Nanobody substitutions against a Paramecium dehydratase

The target is 4a-hydroxytetrahydrobiopterin dehydratase from Paramecium, or possibly one domain of it. The site combines a helical surface, a loop and a short strand.

Target sequence: MSIQNGNQLQYVSQLVQMSLNCLQILLFKLTFSMLHHFSKYRFTLNKVANLDSIKVFIKDLKDVASIVPSKLDETEVQLSLQIHALEKNWKINSKSLAKEYKFETFKQAFVFMNTVSHLADQMSHYPKWINVYNKLSVEITTQDVSGISVKDVLLAYLMESTYKDVKELNPEHVGEISKVSAPQLLQNWNANFTQYQEILKKNVHKL

Starting nanobody: QVQLQESGGGLVQAGGSLRLSCAASGNIDSIKSLGWYRQAPGKEREFVAAIYRSGLILYADSVKGRFTISRDNAKNTVYLQMNSLKPEDTAVYYCASIKRKYWGQGTQVTVSS

Structure prediction before any mutation:
Amino acid sequence: MSIQNGNQLQYVSQLVQMSLNCLQILLFKLTFSMLHHFSKYRFTLNKVANLDSIKVFIKDLKDVASIVPSKLDETEVQLSLQIHALEKNWKINSKSLAKEYKFETFKQAFVFMNTVSHLADQMSHYPKWINVYNKLSVEITTQDVSGISVKDVLLAYLMESTYKDVKELNPEHVGEISKVSAPQLLQNWNANFTQYQEILKKNVHKL
Amino acid sequence: QVQLQESGGGLVQAGGSLRLSCAASGNIDSIKSLGWYRQAPGKEREFVAAIYRSGLILYADSVKGRFTISRDNAKNTVYLQMNSLKPEDTAVYYCASIKRKYWGQGTQVTVSS
């Protein structure tokens, strides 16, 4: 009786382990396919702790000025854009991030630029931009490192989030803006790194 | 359909404080981006502050750090904390969607010297 019950328990345990192994293999294949698509970023499991060059937690935009910038290589730039969902909207040049914005009106473009100017001033990091009527050409670089740093990615993130909001307003009813605040945007920026690291740890953690 | 209802207006002495509330009901997705506007007698309606769906917050120059906008998503309510009030802040204050499709009826704020 107990011996026979012990054999059935051992058989069920082996079936559960085989099923878990099959799920782990499938999850590994899916995770490996995702990592293979990111292979140009040269990202590996052993590099989760090596996100230090692109990982910056920001409590307040004024703290950005005190960050000593490091030049990101192309793989780090691509990964940083991907973590913050910018990779489809922003072009990587050799030394800069670039985007062309189009607005419905000049005033909409001006509200966007005015809003971004307050954010840029708070972080002491500024875009190069050219406005022609309803179009805005943007280029962001970190001159101190003759290239792209996390500060450029953060500014691109703030600009992209602002653009989505500005498209929803009627600019004729927005007066002169004297203060801009983005506490939730910074919380989301910080959370993107944590969520990305958690996804990687879950998908590649082997026991 | 969205309904916006302002409250918290009243009479206050210069230097005092008031907190306005804008309670929203109906299709709450269209009301995640709300703004405060005001209109003094004989003047055009002017922008005061806005909070966008993303949490981006904008303030007009006229309120120069005296006003604070905030949102309680659980209550579907946006607040305007008004400190250091001046007689020139006397107006009817309106809550509106950012696209200005939906407006509240307004609440009177009167600041006496």

Numbering runs sequentially along each chain, not by an antibody scheme. All structures and outcomes here are model predictions rather than experimental results.

At the start, the binder's CDR2 lies against the target helix bearing Thr162 and Asp165, and bonds backbone to backbone with the target strand from Ser178 to Ser181. CDR3 reaches target Glu168, Leu169 and His173, while the binder's framework Phe47 meets target Val174. Each step alters the template, meaning the best design so far.

1. What happens when binder leucine 58 changes to lysine? Computed binding drops sharply. This CDR2 leucine rests against target Ile177, and with lysine the binder cannot be placed reliably. A charge is probably costly in this hydrophobic spot, and the template keeps Leu58.

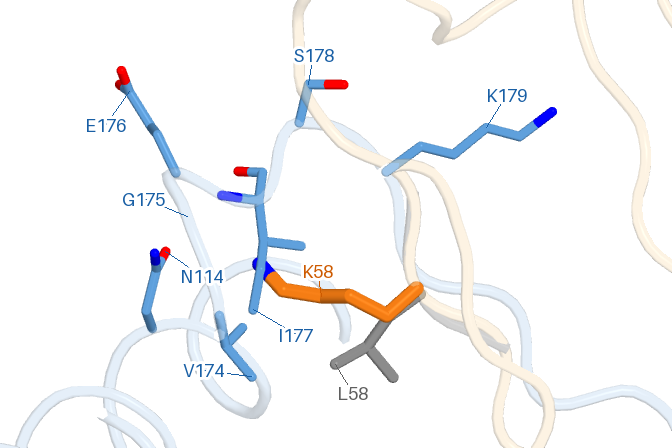
Leucine 58 to lysine, overlaid on the template's pose near target Val174 and Ile177, with the old side chain gray, the new one orange and target residues blue. Only one of the repeated predictions is pictured each time, with dashes for its possible hydrogen bonds; the discussion ignores those that don't recur across predictions.

2. How does serine 54 to proline fare in CDR2? It scores far below the template. Serine hydrogen-bonds to target Asp165, whereas the variant has no dependable binding geometry. Proline lacks both a hydroxyl and a backbone NH, and may also distort the turn.

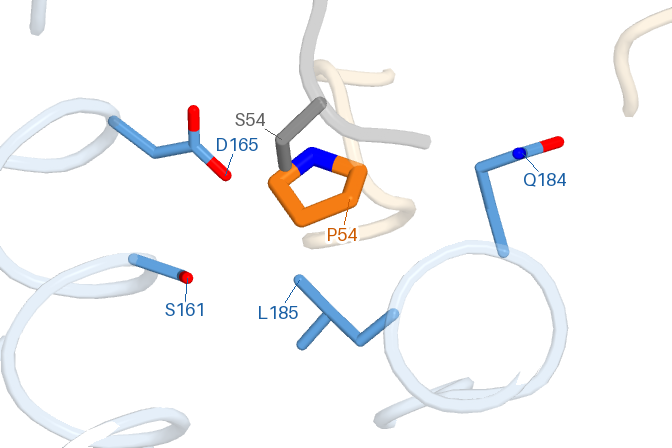
Serine 54 to proline, beside target Ser161, Asp165 and Leu185.

3. Does lysine 32 to glutamate in CDR1 make a difference? Computed binding goes up, and Glu32 enters the template. Neither residue makes lasting contact with the target, so the contacts do not explain the gain.

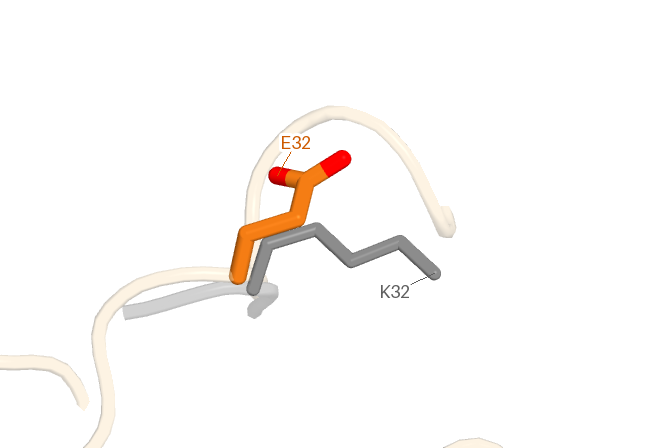
Lysine 32 to glutamate, with no target residue near enough to draw.

4. What comes of tyrosine 52 to phenylalanine in CDR2? The calculation strongly favors it, and it is carried forward. Both rings lie against target Asp165 and Leu169, suggesting that the ring is useful and the hydroxyl a burden. Binder Phe47 gains a backbone hydrogen bond with target His173 and contact with Ile177, while binder Leu56 trades target Val180 for Asp165.

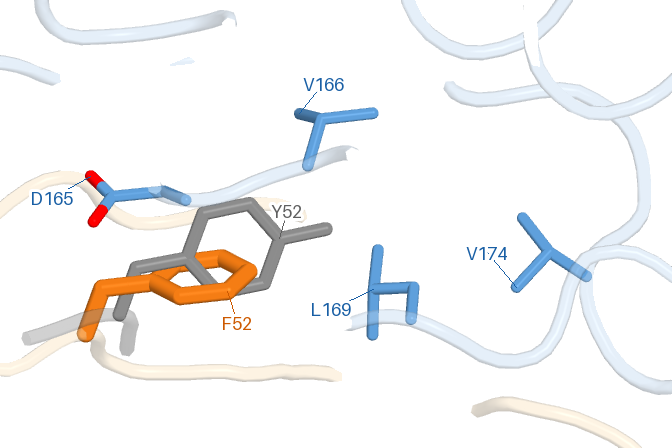
Tyrosine 52 to phenylalanine, among target Asp165, Val166, Leu169 and Val174.

5. And lysine 99 to arginine in CDR3? It scores level with the template, so lysine stays. Both side chains touch target Glu168, and arginine adds a salt bridge to it. That pairing may only repay the cost of displacing water from the charges.

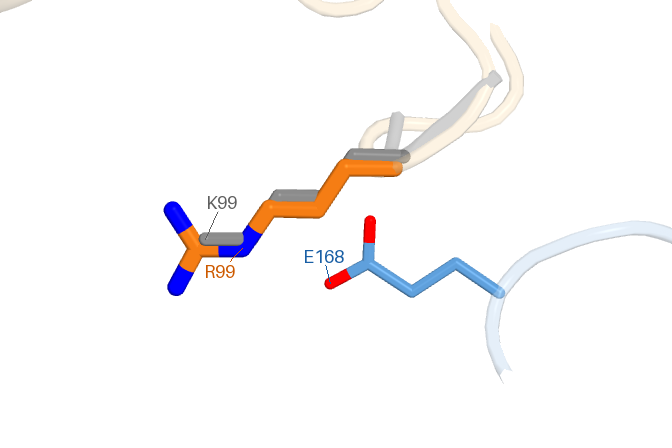
Lysine 99 to arginine, next to target Glu168.

6. How do serine 54 to alanine, isoleucine 98 to arginine and lysine 99 to asparagine fare together? They are strongly disfavored by the calculation. Binder Ala54 bonds to target Asp165 only through backbone. In CDR3, Arg98 gives up isoleucine's contact with target Leu169 and merely grazes Glu168, while Asn99 lets go of Glu168. Looser contact around the helix may be responsible, but no single substitution can be blamed.

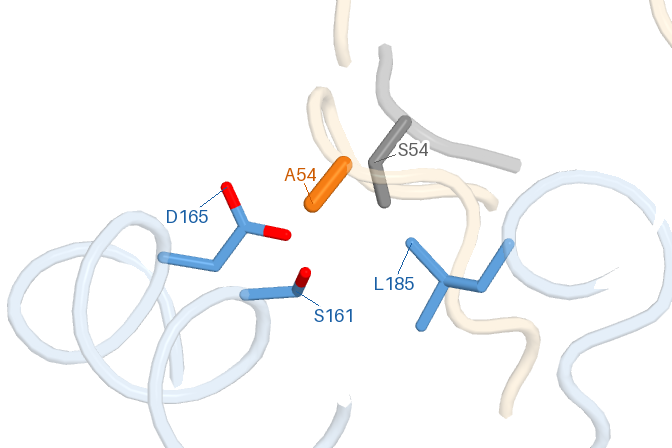
Serine 54 to alanine, near target Ser161, Asp165 and Leu185.

7. What does tyrosine 59 to glutamate do in CDR2? Computed binding is essentially unchanged, and the template stays. Either residue makes backbone hydrogen bonds with target Ser178 and Lys179 and leans against Lys179. Such strand pairing can survive a very different side chain, which plausibly explains the tolerance.

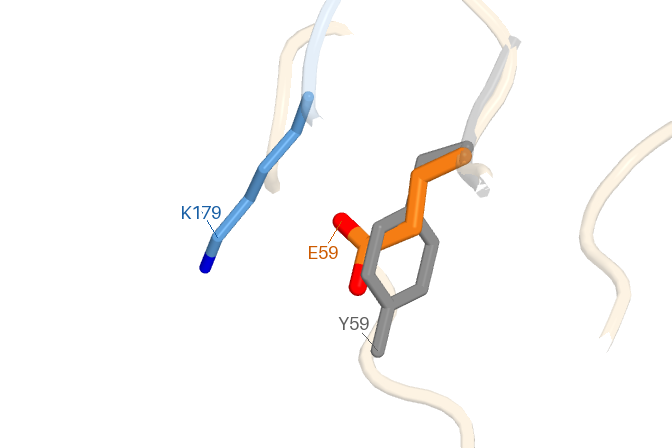
Tyrosine 59 to glutamate, alongside target Lys179.

8. What if tyrosine 59 to glutamate comes with isoleucine 57 to threonine and isoleucine 98 to leucine? The combination scores above the template and replaces it. Binder Thr57 keeps the backbone pairing with target Ser181, Glu59 adds a hydrogen bond involving backbone with target Ser178, and Leu98 retains target Leu169 while leaving Glu168. Binder Ser33 now bonds to that glutamate, and Phe47 reaches target Leu169. Since Glu59 alone is neutral, the gain seems to need at least one of its companions.

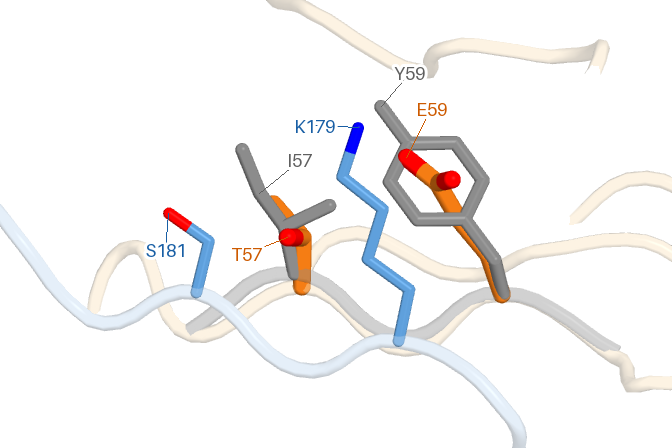
Tyrosine 59 to glutamate and isoleucine 57 to threonine, with target Lys179 and Ser181.

9. Where do serine 33 to threonine, leucine 56 to valine and glutamate 59 to arginine lead? Computed binding goes far down. Binder Thr33 loses the hydrogen bond to target Glu168, and the shorter Val56 keeps target Leu185 but misses Thr162 and Asp165. Binder Arg59 brings a positive charge close to target Lys179, and Phe47 loses target Leu169, His173 and Val174. Any of these could contribute.

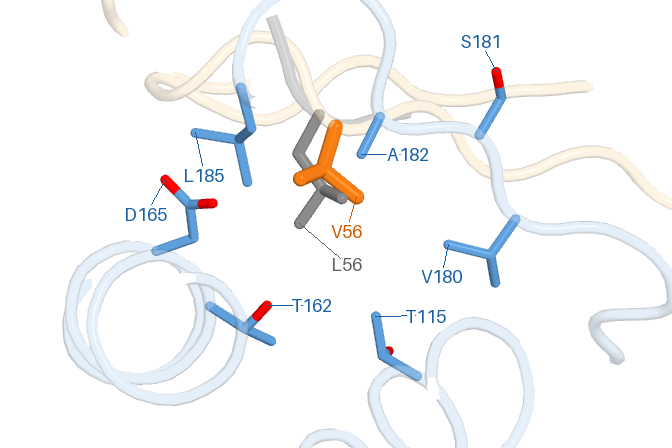
Leucine 56 to valine, amid target Thr162, Asp165, Val180 and Leu185.

10. What about glutamate 32 to lysine, phenylalanine 52 to leucine and leucine 56 to arginine? This set scores far below the template. Binder Leu52 adds contact with target Ile177, and Arg56 hydrogen-bonds to target Thr162 and forms a salt bridge with Asp165. Yet the binder shifts, and its Phe47 parts from target Leu169, His173 and Val174. Restoring Lys32 also undoes an earlier gain, so the causes are entangled.

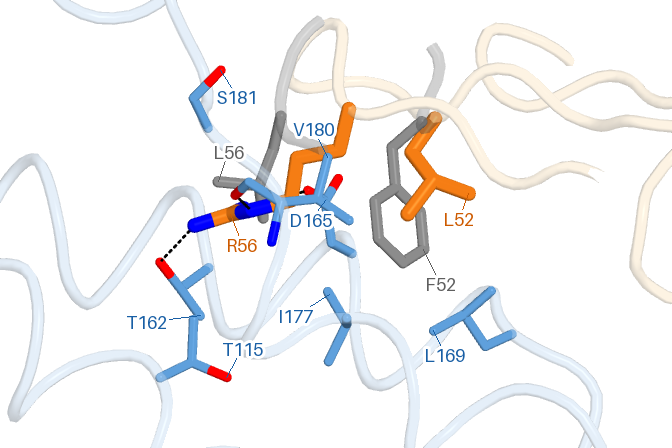
Leucine 56 to arginine and phenylalanine 52 to leucine, with target Thr162, Asp165, Leu169 and Ile177.

11. How does phenylalanine 52 to isoleucine do alone? The calculation disfavors it heavily. Isoleucine still meets target Asp165 and Leu169, but binder Phe47 loses its hold on target Leu169, His173 and Val174. A flat ring may seat this neighboring patch in a way that a branched side chain cannot.

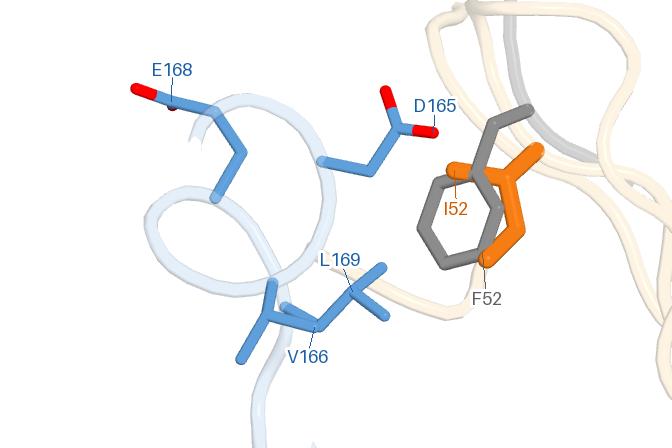
Phenylalanine 52 to isoleucine, facing target Asp165, Val166 and Leu169.

12. What follows from serine 33 to histidine, phenylalanine 52 to asparagine and glycine 55 to serine? Computed binding falls steeply, and no trustworthy arrangement of the complex emerges. In the template, Ser33 bonds to target Glu168, Phe52 covers target Asp165 and Leu169, and Gly55 brushes target Ser181 and Gln184. Losing the ring is a plausible cause, though this step does not isolate it.

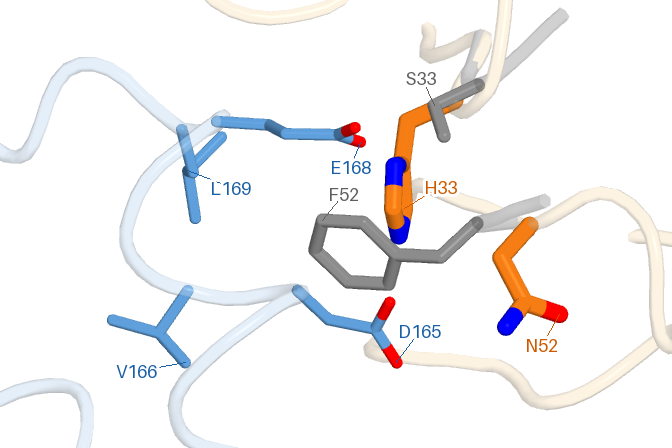
Phenylalanine 52 to asparagine and serine 33 to histidine, overlaid on the template's pose by target Asp165, Glu168 and Leu169.

13. How do serine 54 to asparagine, leucine 56 to phenylalanine and threonine 57 to serine compare? Together they score far below the template. Binder Asn54 still bonds to target Asp165, Ser57 still pairs with target Ser181, and Phe56 extends leucine's contacts to target Thr115, Val180 and Ala182. The contacts leave this loss unexplained.

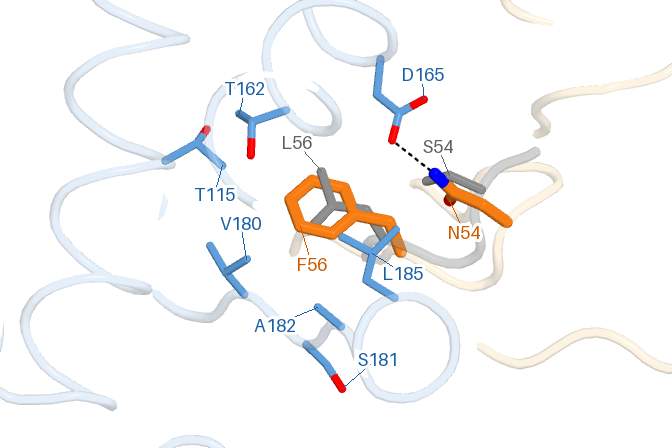
Leucine 56 to phenylalanine and serine 54 to asparagine, with target Thr115, Thr162, Asp165 and Leu185.

14. What is the effect of serine 54 to glutamine? Computed binding goes down. The hydrogen bond to target Asp165 disappears, and glutamine only skims that residue, Leu185 and Asn188. Its longer side chain probably carries the polar group past the spot that serine reaches.

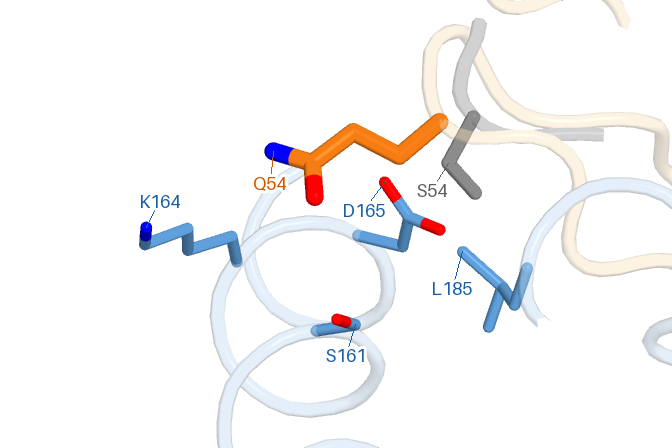
Serine 54 to glutamine, near target Lys164, Asp165 and Leu185.

15. How does serine 33 to tyrosine play out in CDR1? It is strongly disfavored by the calculation. The ring lies against target Glu168 and Leu169, but serine's hydrogen bond is gone, and binder Phe47 and Leu98 both lose Leu169. Tyrosine seems to crowd out its neighbors, and a new salt bridge from binder Lys99 to target Glu104 does not compensate.

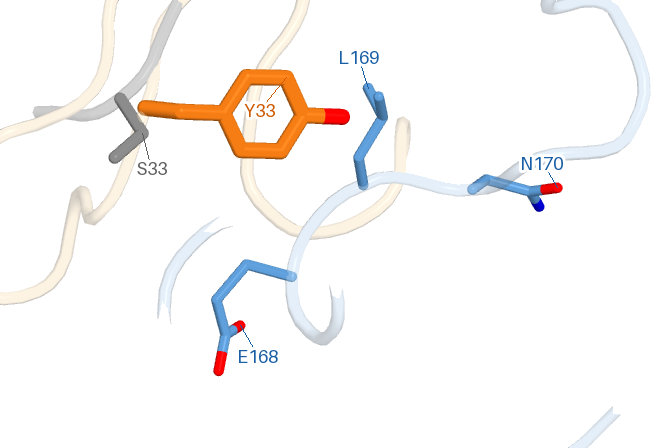
Serine 33 to tyrosine, beside target Glu168, Leu169 and Asn170.

16. What does leucine 56 to glutamate bring? The variant scores far below the template and cannot be positioned with confidence. Leucine nestles among target Thr162, Asp165 and Leu185. Glutamate would put a negative charge beside the aspartate in a partly hydrophobic space, which is likely unfavorable on both grounds.

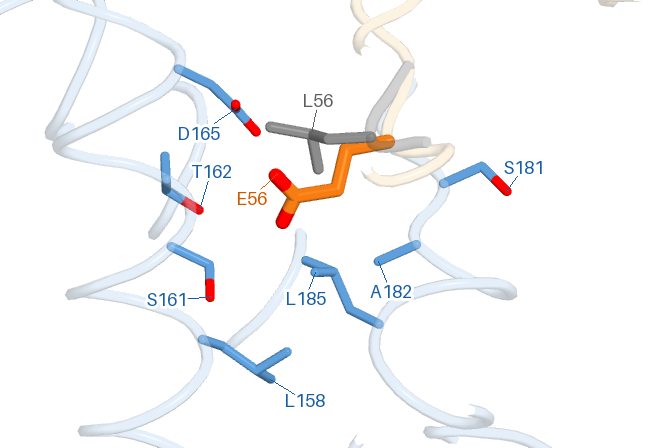
Leucine 56 to glutamate, overlaid on the template's pose among target Thr162, Asp165 and Leu185.

17. And leucine 56 to arginine by itself? Computed binding goes down by a wide margin, so leucine stays. Arginine hydrogen-bonds to target Ser161 and Thr162 and forms a salt bridge with Asp165, but it loses Leu185 and the binder sits differently. Complementary charge apparently cannot replace leucine's hydrophobic fit.

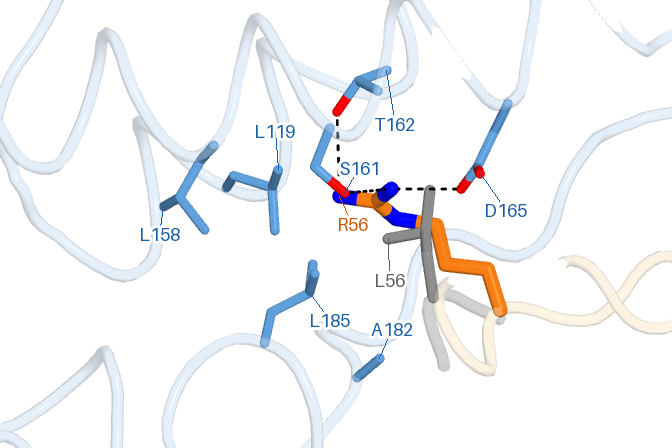
Leucine 56 to arginine, with target Ser161, Thr162, Asp165 and Leu185.

The best design is the template from step 8, which scores far above the start and has a confidently predicted interface. It carries lysine 32 to glutamate, tyrosine 52 to phenylalanine, isoleucine 57 to threonine, tyrosine 59 to glutamate and isoleucine 98 to leucine.

Final nanobody: QVQLQESGGGLVQAGGSLRLSCAASGNIDSIESLGWYRQAPGKEREFVAAIFRSGLTLEADSVKGRFTISRDNAKNTVYLQMNSLKPEDTAVYYCASLKRKYWGQGTQVTVSS

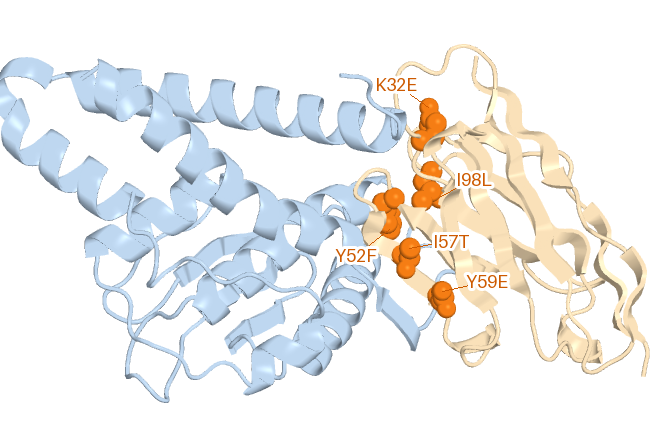
The final complex, with the target pale blue, the binder pale orange and side chains that differ from the start as orange spheres.

What does this target want from a binder? The predictions favor a hydrophobic center: binder Phe52 against target Asp165 and Leu169, Leu56 among target Thr162, Asp165 and Leu185, and Leu58 over target Thr115, Ile177 and Val180. Binder Phe47 holds the target loop around His173 and shares Leu169 with binder Leu98. Small hydrogen-bonding serines are preferred at binder positions 33 and 54, facing target Glu168 and Asp165 respectively.

Binder positions 57, 59 and 61 pair through backbone with the target strand and adjoining loop, and position 59 accepts tyrosine or glutamate. Binder position 99 takes lysine or arginine, and Glu32 is favored without direct contact. The predictions argue against charges at binder positions 56 and 58, removing the ring at 52, bulk at 33, and proline or glutamine at 54, and they give little reason to trade the central fit for extra salt bridges.